Tuning a nanobody against a ribonuclease P protein

A phenylalanine sits on a strand in the middle of this site, with a helix to one side and glycine-containing loops to the other. The target is the protein component of ribonuclease P from an Actinomycetota bacterium, and the binder is a nanobody.

Target: MAGLKKKDAWVKKDILFKAIYSEGSSVAGREIVLKYLFVGGEGRTKAGFSVAKRIGNAVVRNKIKRRLKNIIRAESHRIKKGYALVFICRTAVASRSFPETSAAVTGLLQRAGLLEDHK

Starting nanobody: QVQLVESGGGLVQPGGSLRLSCAASGIIFSLYSPGWYRQAPGKQRELVARSINTGIMLYADSVKGRFTISRDNDKSTVYLQMNSLKPEDTAVYYCNIHRVNKRTNIITESWGQGTQVTVSS

Backbone model:
């Protein structure tokens, strides 16, 4: 959680988005596509969000972004270090509850192999 | 077998410049993402710069505008041009390469032995 509280824990720079889209790997769900790129093993993983205008008005899109940030913040302690992530929202995300969105995000992280084991 | 040989380190006054080189062998260099890390005594090793591809370079905030990473695939070599050097830049600098198998997510990574950079009056 602490690693994703600070402003610099979020992907905000066009160059990093560009790198993820160009060189990253993908896993897809009904609600969200996760793209991810390893950029260095010691660096804290950063997350960004793409919520297209077709998903809703600005109020809806900002609500979805805030929801996703809260979910990622909660998972941050067990996300592998050294990655840059982008969560690309699909229209189905607008009709999901918070728990459903949380499950979708966690499932994508698991399928991408980005969660640390809890043994 | 992968080998990485760094060169170009040394002692320099504040405000000076150095150019580090890292020659790679035993790999198809164009398939790898080369980068530079540094480690000062008592500190964790940190990423300084990384070449994602020929058009996309990442830099630590502390070196932006002063350091430039570049690569020459024909020579299997990555460079770090370091300008406007500060005492805080004093560290051992390590060449690093990695490649990610996108199907398995397995990361192949190799490190050089390091080259000392000392910025001192």

Every structure and binding change here comes from computer prediction, with nothing measured at the bench. Numbering runs sequentially along each chain rather than by an antibody scheme. Swaps are always in the binder, and each variant is built on and compared with the baseline, the best design so far.

Q: Is the H98F/T104G/N105L variant predicted to bind more tightly than the starting baseline?

A: Yes, and it becomes the baseline. In CDR3, Phe98 gives up histidine's hydrogen bond to the target's Phe38 backbone but lies against Phe38, Val39 and Gly40. Leu105 trades hydrogen bonds to the target's Tyr36 and Ala112 for nonpolar contact with Tyr83, Gly113 and Leu114. Gly104 grazes the surface, and its flexibility may help the loop settle: the pose shifts, and binder Arg103 now hydrogen-bonds to the target's Ser25, Tyr36 and Arg111. No single swap can claim the gain.

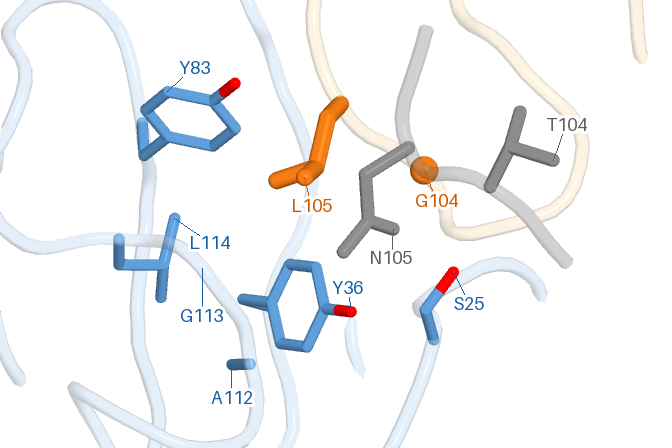
N105L and T104G near the target's Tyr36, Tyr83 and Leu114, with old side chains gray, new ones orange and target residues blue. These views use one predicted model apiece and draw its polar contacts as dashes; the text follows the consensus of the predictions, so the two can differ.

Q: Is the predicted effect of R103K/G104S/L105N on affinity positive, negative or null?

A: Strongly negative. Lys103 and Ser104 make no lasting contact, and Asn105 leaves the target's Tyr83 patch for a hydrogen bond to the Ala112 backbone. Most of CDR3's new grip is undone.

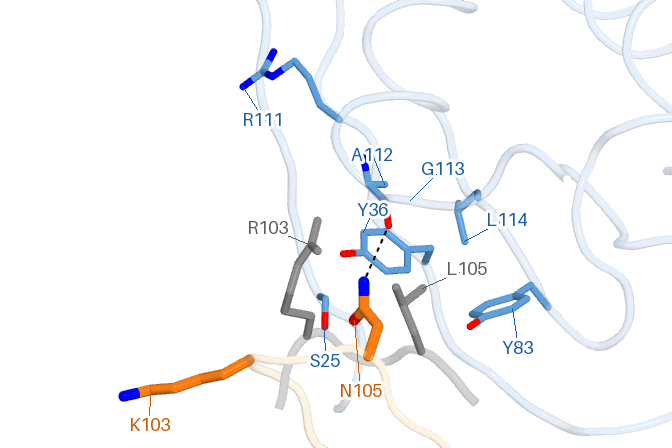
L105N and R103K near the target's Ser25, Tyr36, Tyr83 and Arg111.

Q: True or false: with L105Y/I106F, the binder is predicted to bind less well than the baseline.

A: True, by a wide margin, and the model cannot place it reliably. Leu105 touched the target's Tyr83, while Ile106 lay against Phe38 and hydrogen-bonded to Tyr83 through its backbone. Adjacent aromatic rings may be too bulky here.

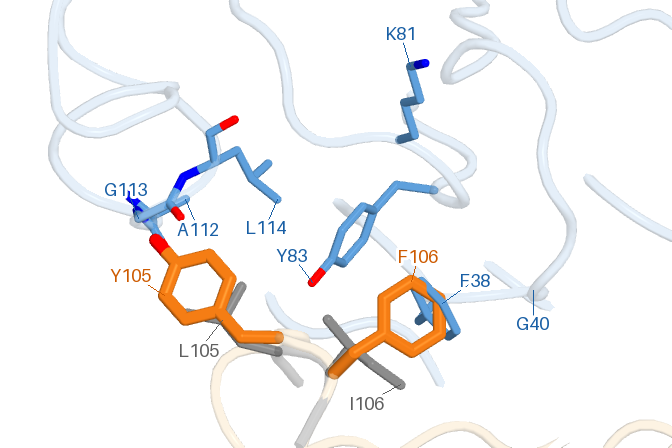
L105Y and I106F laid onto the earlier pose, near the target's Phe38, Tyr83 and Leu114.

Q: Is predicted binding diminished in the S33I/G104T/I106R variant?

A: Yes, greatly, with no dependable pose. Ser33 in CDR1 had no steady contact to lose. Thr104 may restrict a loop that passes close to the target's Tyr36, and Arg106 brings a long, charged side chain toward Phe38, but the cause is uncertain.

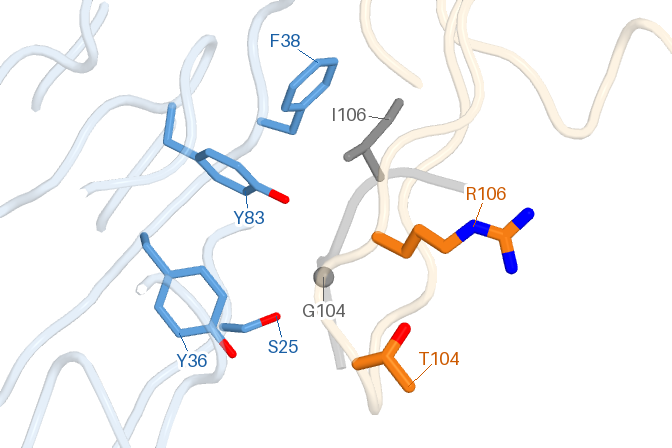
G104T and I106R laid onto the earlier pose, near the target's Tyr36, Phe38 and Tyr83.

Q: A basic question: what does G55D/I107V do to predicted affinity?

A: It raises it, and both swaps carry forward. Neither position, in CDR2 and CDR3 respectively, touches the target steadily before or after, so any effect is presumably indirect. Nearby, binder Ile52 gains contact with the target's Glu23 and Leu37, and Asn53 gains a hydrogen bond to Glu23.

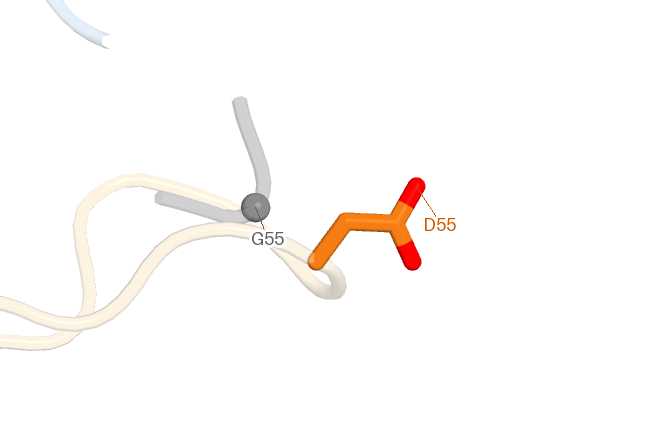
G55D, with the old binder laid onto the new pose and no target residue close enough to draw.

Q: Does the model expect R50L/I52P/G104D to bind more tightly than the baseline?

A: No, far more weakly, and it finds no trustworthy pose. Leucine's side chain cannot replace Arg50's hydrogen bond to the target's Val39 backbone. Proline may distort CDR2 where Ile52 met the target's Ala19, Glu23 and Leu37, and Asp104 adds charge close to the surface.

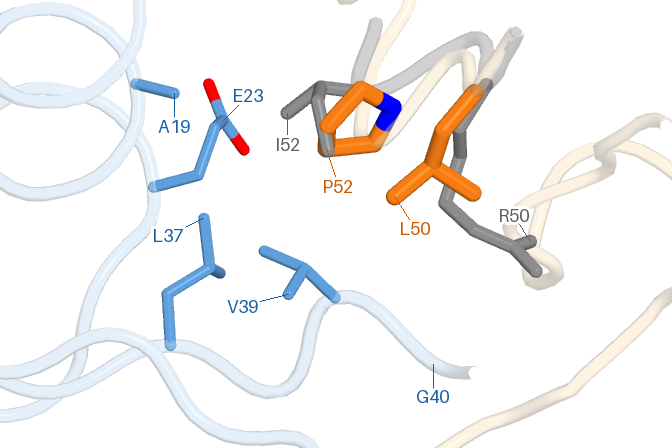
I52P and R50L laid onto the earlier pose, near the target's Ala19, Leu37 and Val39.

Q: Is the computed effect of I56K/V100I/R103L positive, negative or null?

A: Very negative, with the placement left uncertain. Ile56 rested on the target's Ile15, Lys18 and Ala19, where lysine could meet a like charge. Ile100 adds bulk where valine touched the target's Phe38, and Leu103 lacks arginine's hydrogen-bonding tip.

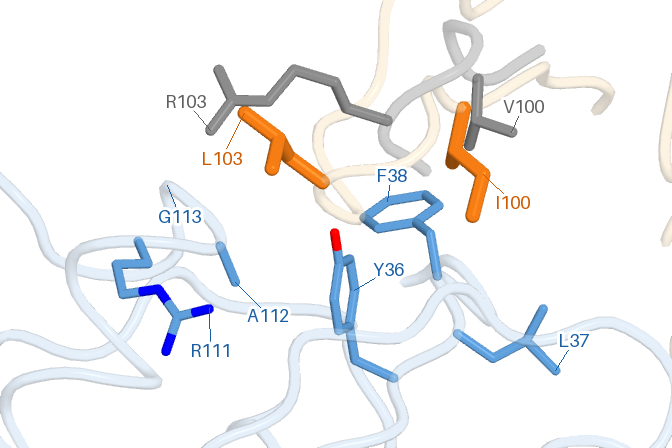
R103L and V100I laid onto the earlier pose, near the target's Tyr36, Phe38 and Arg111.

Q: True or false: N53R/L58A/Y59Q is predicted to fall short of the baseline.

A: True, far short, and the pose shifts. Leu58 covered the target's Ile15, Leu16 and Val39, whereas little Ala58 touches only Leu37. Arg53 leaves the target's Glu23 for a salt bridge with Asp14, and Gln59 moves its backbone hydrogen bond from Lys13 to Phe38. The new contacts apparently do not make up for the old.

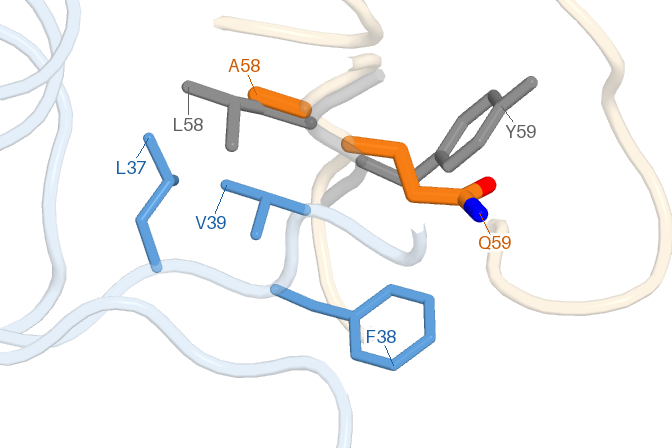
L58A and Y59Q near the target's Leu37, Phe38 and Val39, with the old binder laid onto the new pose.

Q: Is modelled binding diminished with R50F/I52R/K102R?

A: Yes, sharply. Phe50 touches the target's Val39 but cannot hydrogen-bond to it, Arg52 keeps Glu23 and Leu37 but loses Ala19, and Arg102 loses lysine's faint contact with Ser25. The pose moves, and the salt bridge from framework Arg45 to the target's Glu42 breaks.

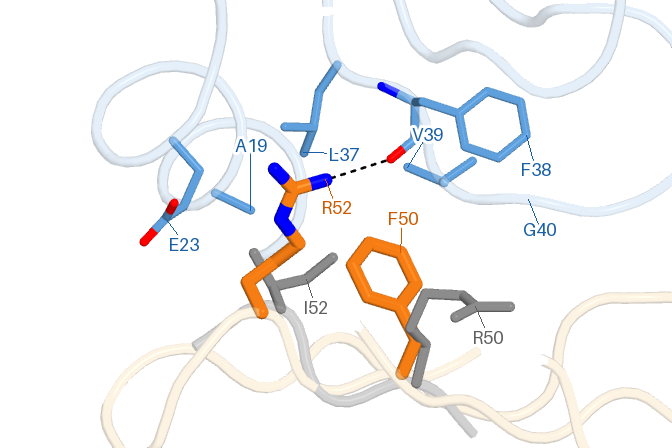
I52R and R50F near the target's Glu23, Leu37 and Val39.

Q: What does R103L/I106Y do to predicted affinity?

A: It reduces it. Leu103 keeps the backbone hydrogen bonds to the target's Ser25 and Tyr36, and Tyr106 keeps isoleucine's contacts with Phe38 and Tyr83. Arginine's bond to the target's Arg111 backbone is a plausible missing piece, though binder Ile52 also slips off the target's Leu37.

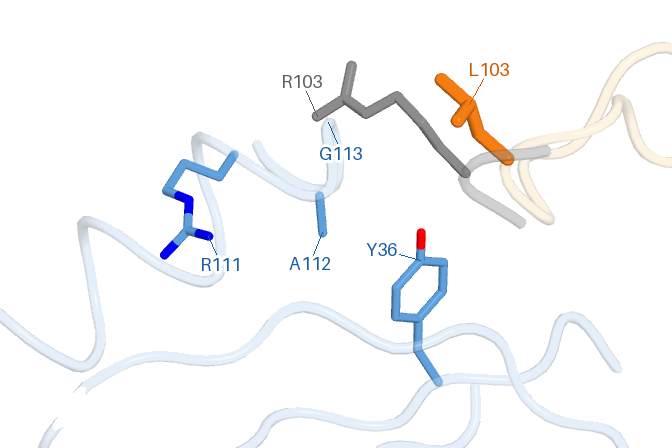
R103L near the target's Tyr36, Arg111 and Ala112.

Q: Is L58N/R103K predicted to bind more tightly than the baseline?

A: No, much more weakly, and in a different pose. Polar Asn58 abandons the target's greasy Ile15 and Leu16 for Leu37 and the Glu23 backbone. Lys103 merely brushes the target's Lys13, so keeping the positive charge does not preserve arginine's contacts here.

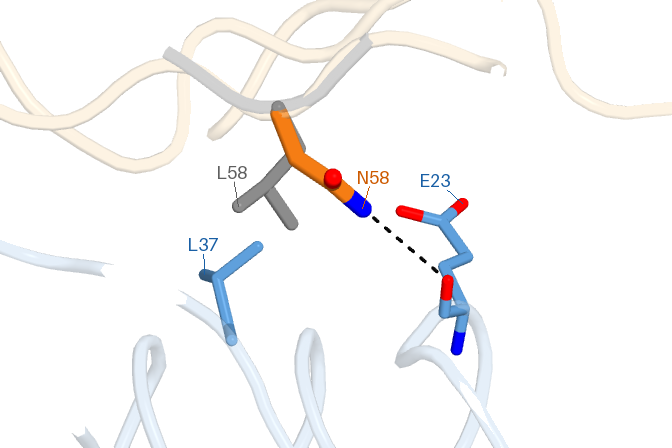
L58N near the target's Glu23 and Leu37, with the old binder laid onto the new pose.

Q: Is the expected effect of L58W/F98S/R103I on affinity positive, negative or null?

A: Heavily negative, and no reliable pose emerges. Tryptophan may overfill the space by the target's Ile15 and Leu16, serine removes the ring that lay along Phe38 to Gly40, and isoleucine cannot bond to Arg111.

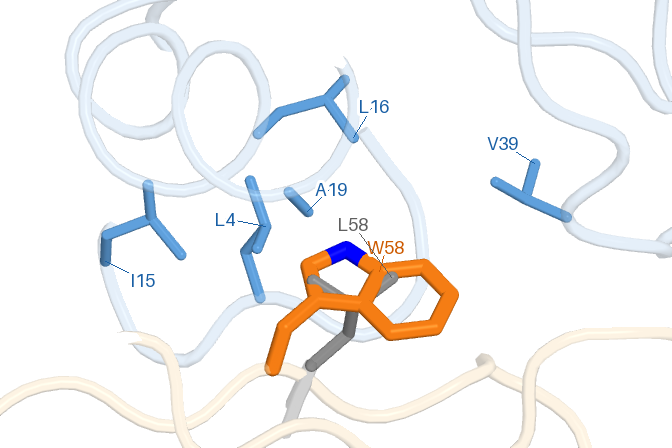
L58W near the target's Ile15, Leu16 and Val39.

Q: True or false: the model expects R50F/N53Y/L58I to weaken binding.

A: True, severely, and it cannot settle on a placement. Phe50 gives up arginine's bond to the target's Val39, and Tyr53 replaces a small hydrogen-bonding partner of Glu23 with a large ring. Ile58 stays hydrophobic, but its own effect cannot be separated out.

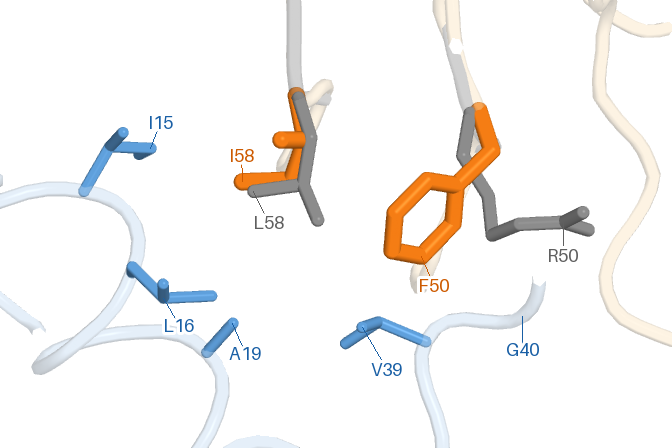
L58I and R50F laid onto the earlier pose, near the target's Ile15, Leu16 and Val39.

Q: Is predicted binding diminished in the N53K/I56F/I106E variant?

A: No, it is enhanced, making this the baseline. Lys53 turns a hydrogen bond with the target's Glu23 into a salt bridge. Phe56 leaves the target's Ile15 and spreads along the helix over Lys18, Ala19, Ser22 and Glu23. Glu106 retains the contacts with Phe38 and Tyr83. Better charge pairing and helix coverage may explain the gain, though neither is tested alone.

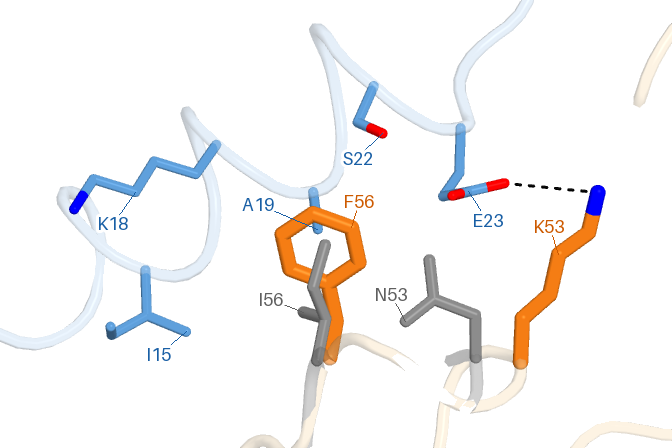
I56F and N53K near the target's Lys18, Ala19, Ser22 and Glu23.

Q: What does K53R/F98L/E106Y do to computed affinity?

A: It cuts it steeply, leaving the pose in doubt. Arg53 keeps the charge that paired with the target's Glu23 but changes its shape, Leu98 removes the ring beside Phe38, and Tyr106 adds one there. Which matters most is unclear.

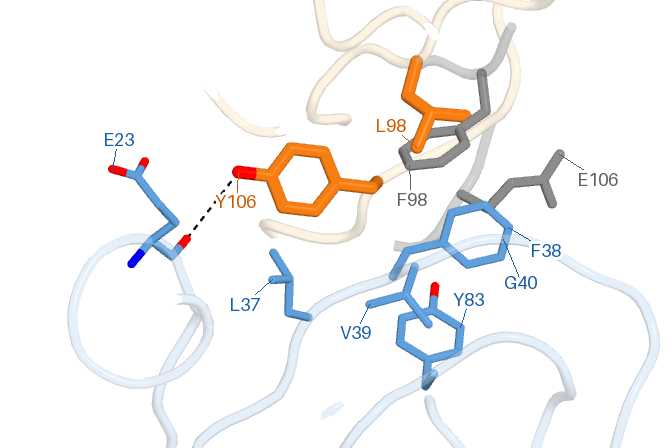
E106Y and F98L near the target's Phe38, Val39 and Tyr83.

Q: Is S33T/K53N predicted to bind more tightly than the baseline?

A: No, far more weakly. Thr33, like serine, makes no steady contact, while Asn53 takes the salt bridge with the target's Glu23 back to a hydrogen bond. Binder Phe56 also loses Glu23, and Ile52 loses Leu37. The missing charge pair is a suspect, but asparagine served earlier baselines and Thr33 could act indirectly.

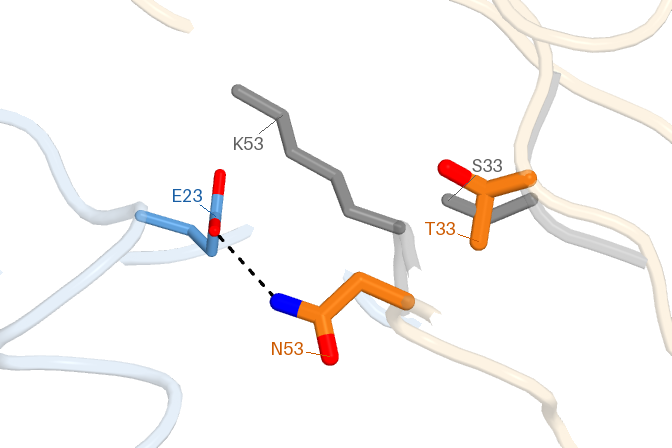
K53N and S33T with the target's Glu23.

Q: Is the predicted effect of F98W/R103K positive, negative or null?

A: Strongly negative, without a credible pose. Tryptophan may be too large against the target's Phe38 to Gly40, and lysine may not reproduce arginine's hydrogen bonds to the Arg111 and Ala112 backbone.

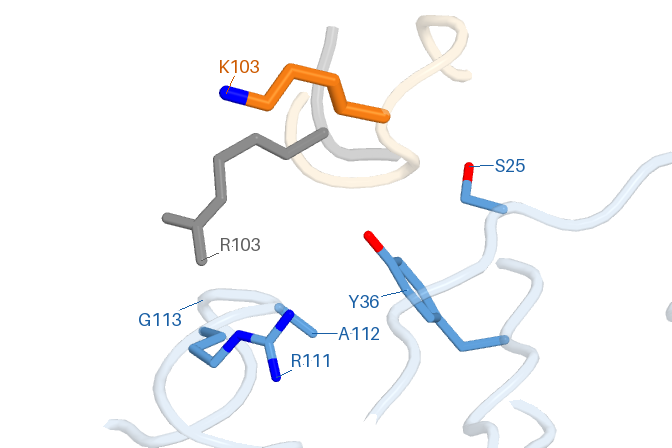
R103K near the target's Tyr36, Arg111 and Ala112.

The best design combines H98F/T104G/N105L, G55D/I107V and N53K/I56F/I106E. It is predicted to bind far better than the start, with a confidently modelled interface.

Final nanobody: QVQLVESGGGLVQPGGSLRLSCAASGIIFSLYSPGWYRQAPGKQRELVARSIKTDFMLYADSVKGRFTISRDNDKSTVYLQMNSLKPEDTAVYYCNIFRVNKRGLEVTESWGQGTQVTVSS

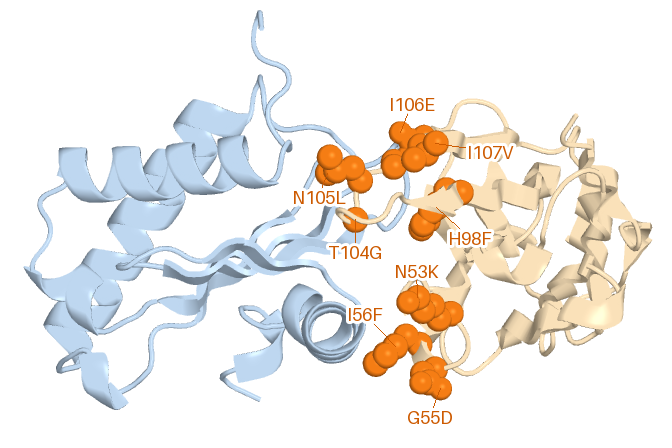
The final complex, with the target pale blue, the binder pale orange and side chains that differ from the start as orange spheres.

So what does this target want? In CDR3, the predictions favor Phe98 and Val100 against the target's Phe38, glycine at 104, and leucine at 105 by the target's Tyr83 and Leu114. They favor Arg103, whose backbone bonds to the target's Ser25 and Tyr36 while its side chain reaches the backbone around Arg111. Position 106 keeps its contacts as either isoleucine or glutamate.

In CDR2, they favor Arg50 bonding to the target's Val39 backbone, Ile52 on Leu37, lysine at 53 opposite Glu23, phenylalanine at 56 along the helix, and Leu58 over Ile15 and Leu16. Framework Arg45 pairs with the target's Glu42.

Since swaps always come in groups, the warnings are inferences. The predictions argue against aromatics at 106, side chains at 104, and replacing Arg50, Ile52, Leu58, Phe98, Arg103 or Leu105, even with a close chemical relative.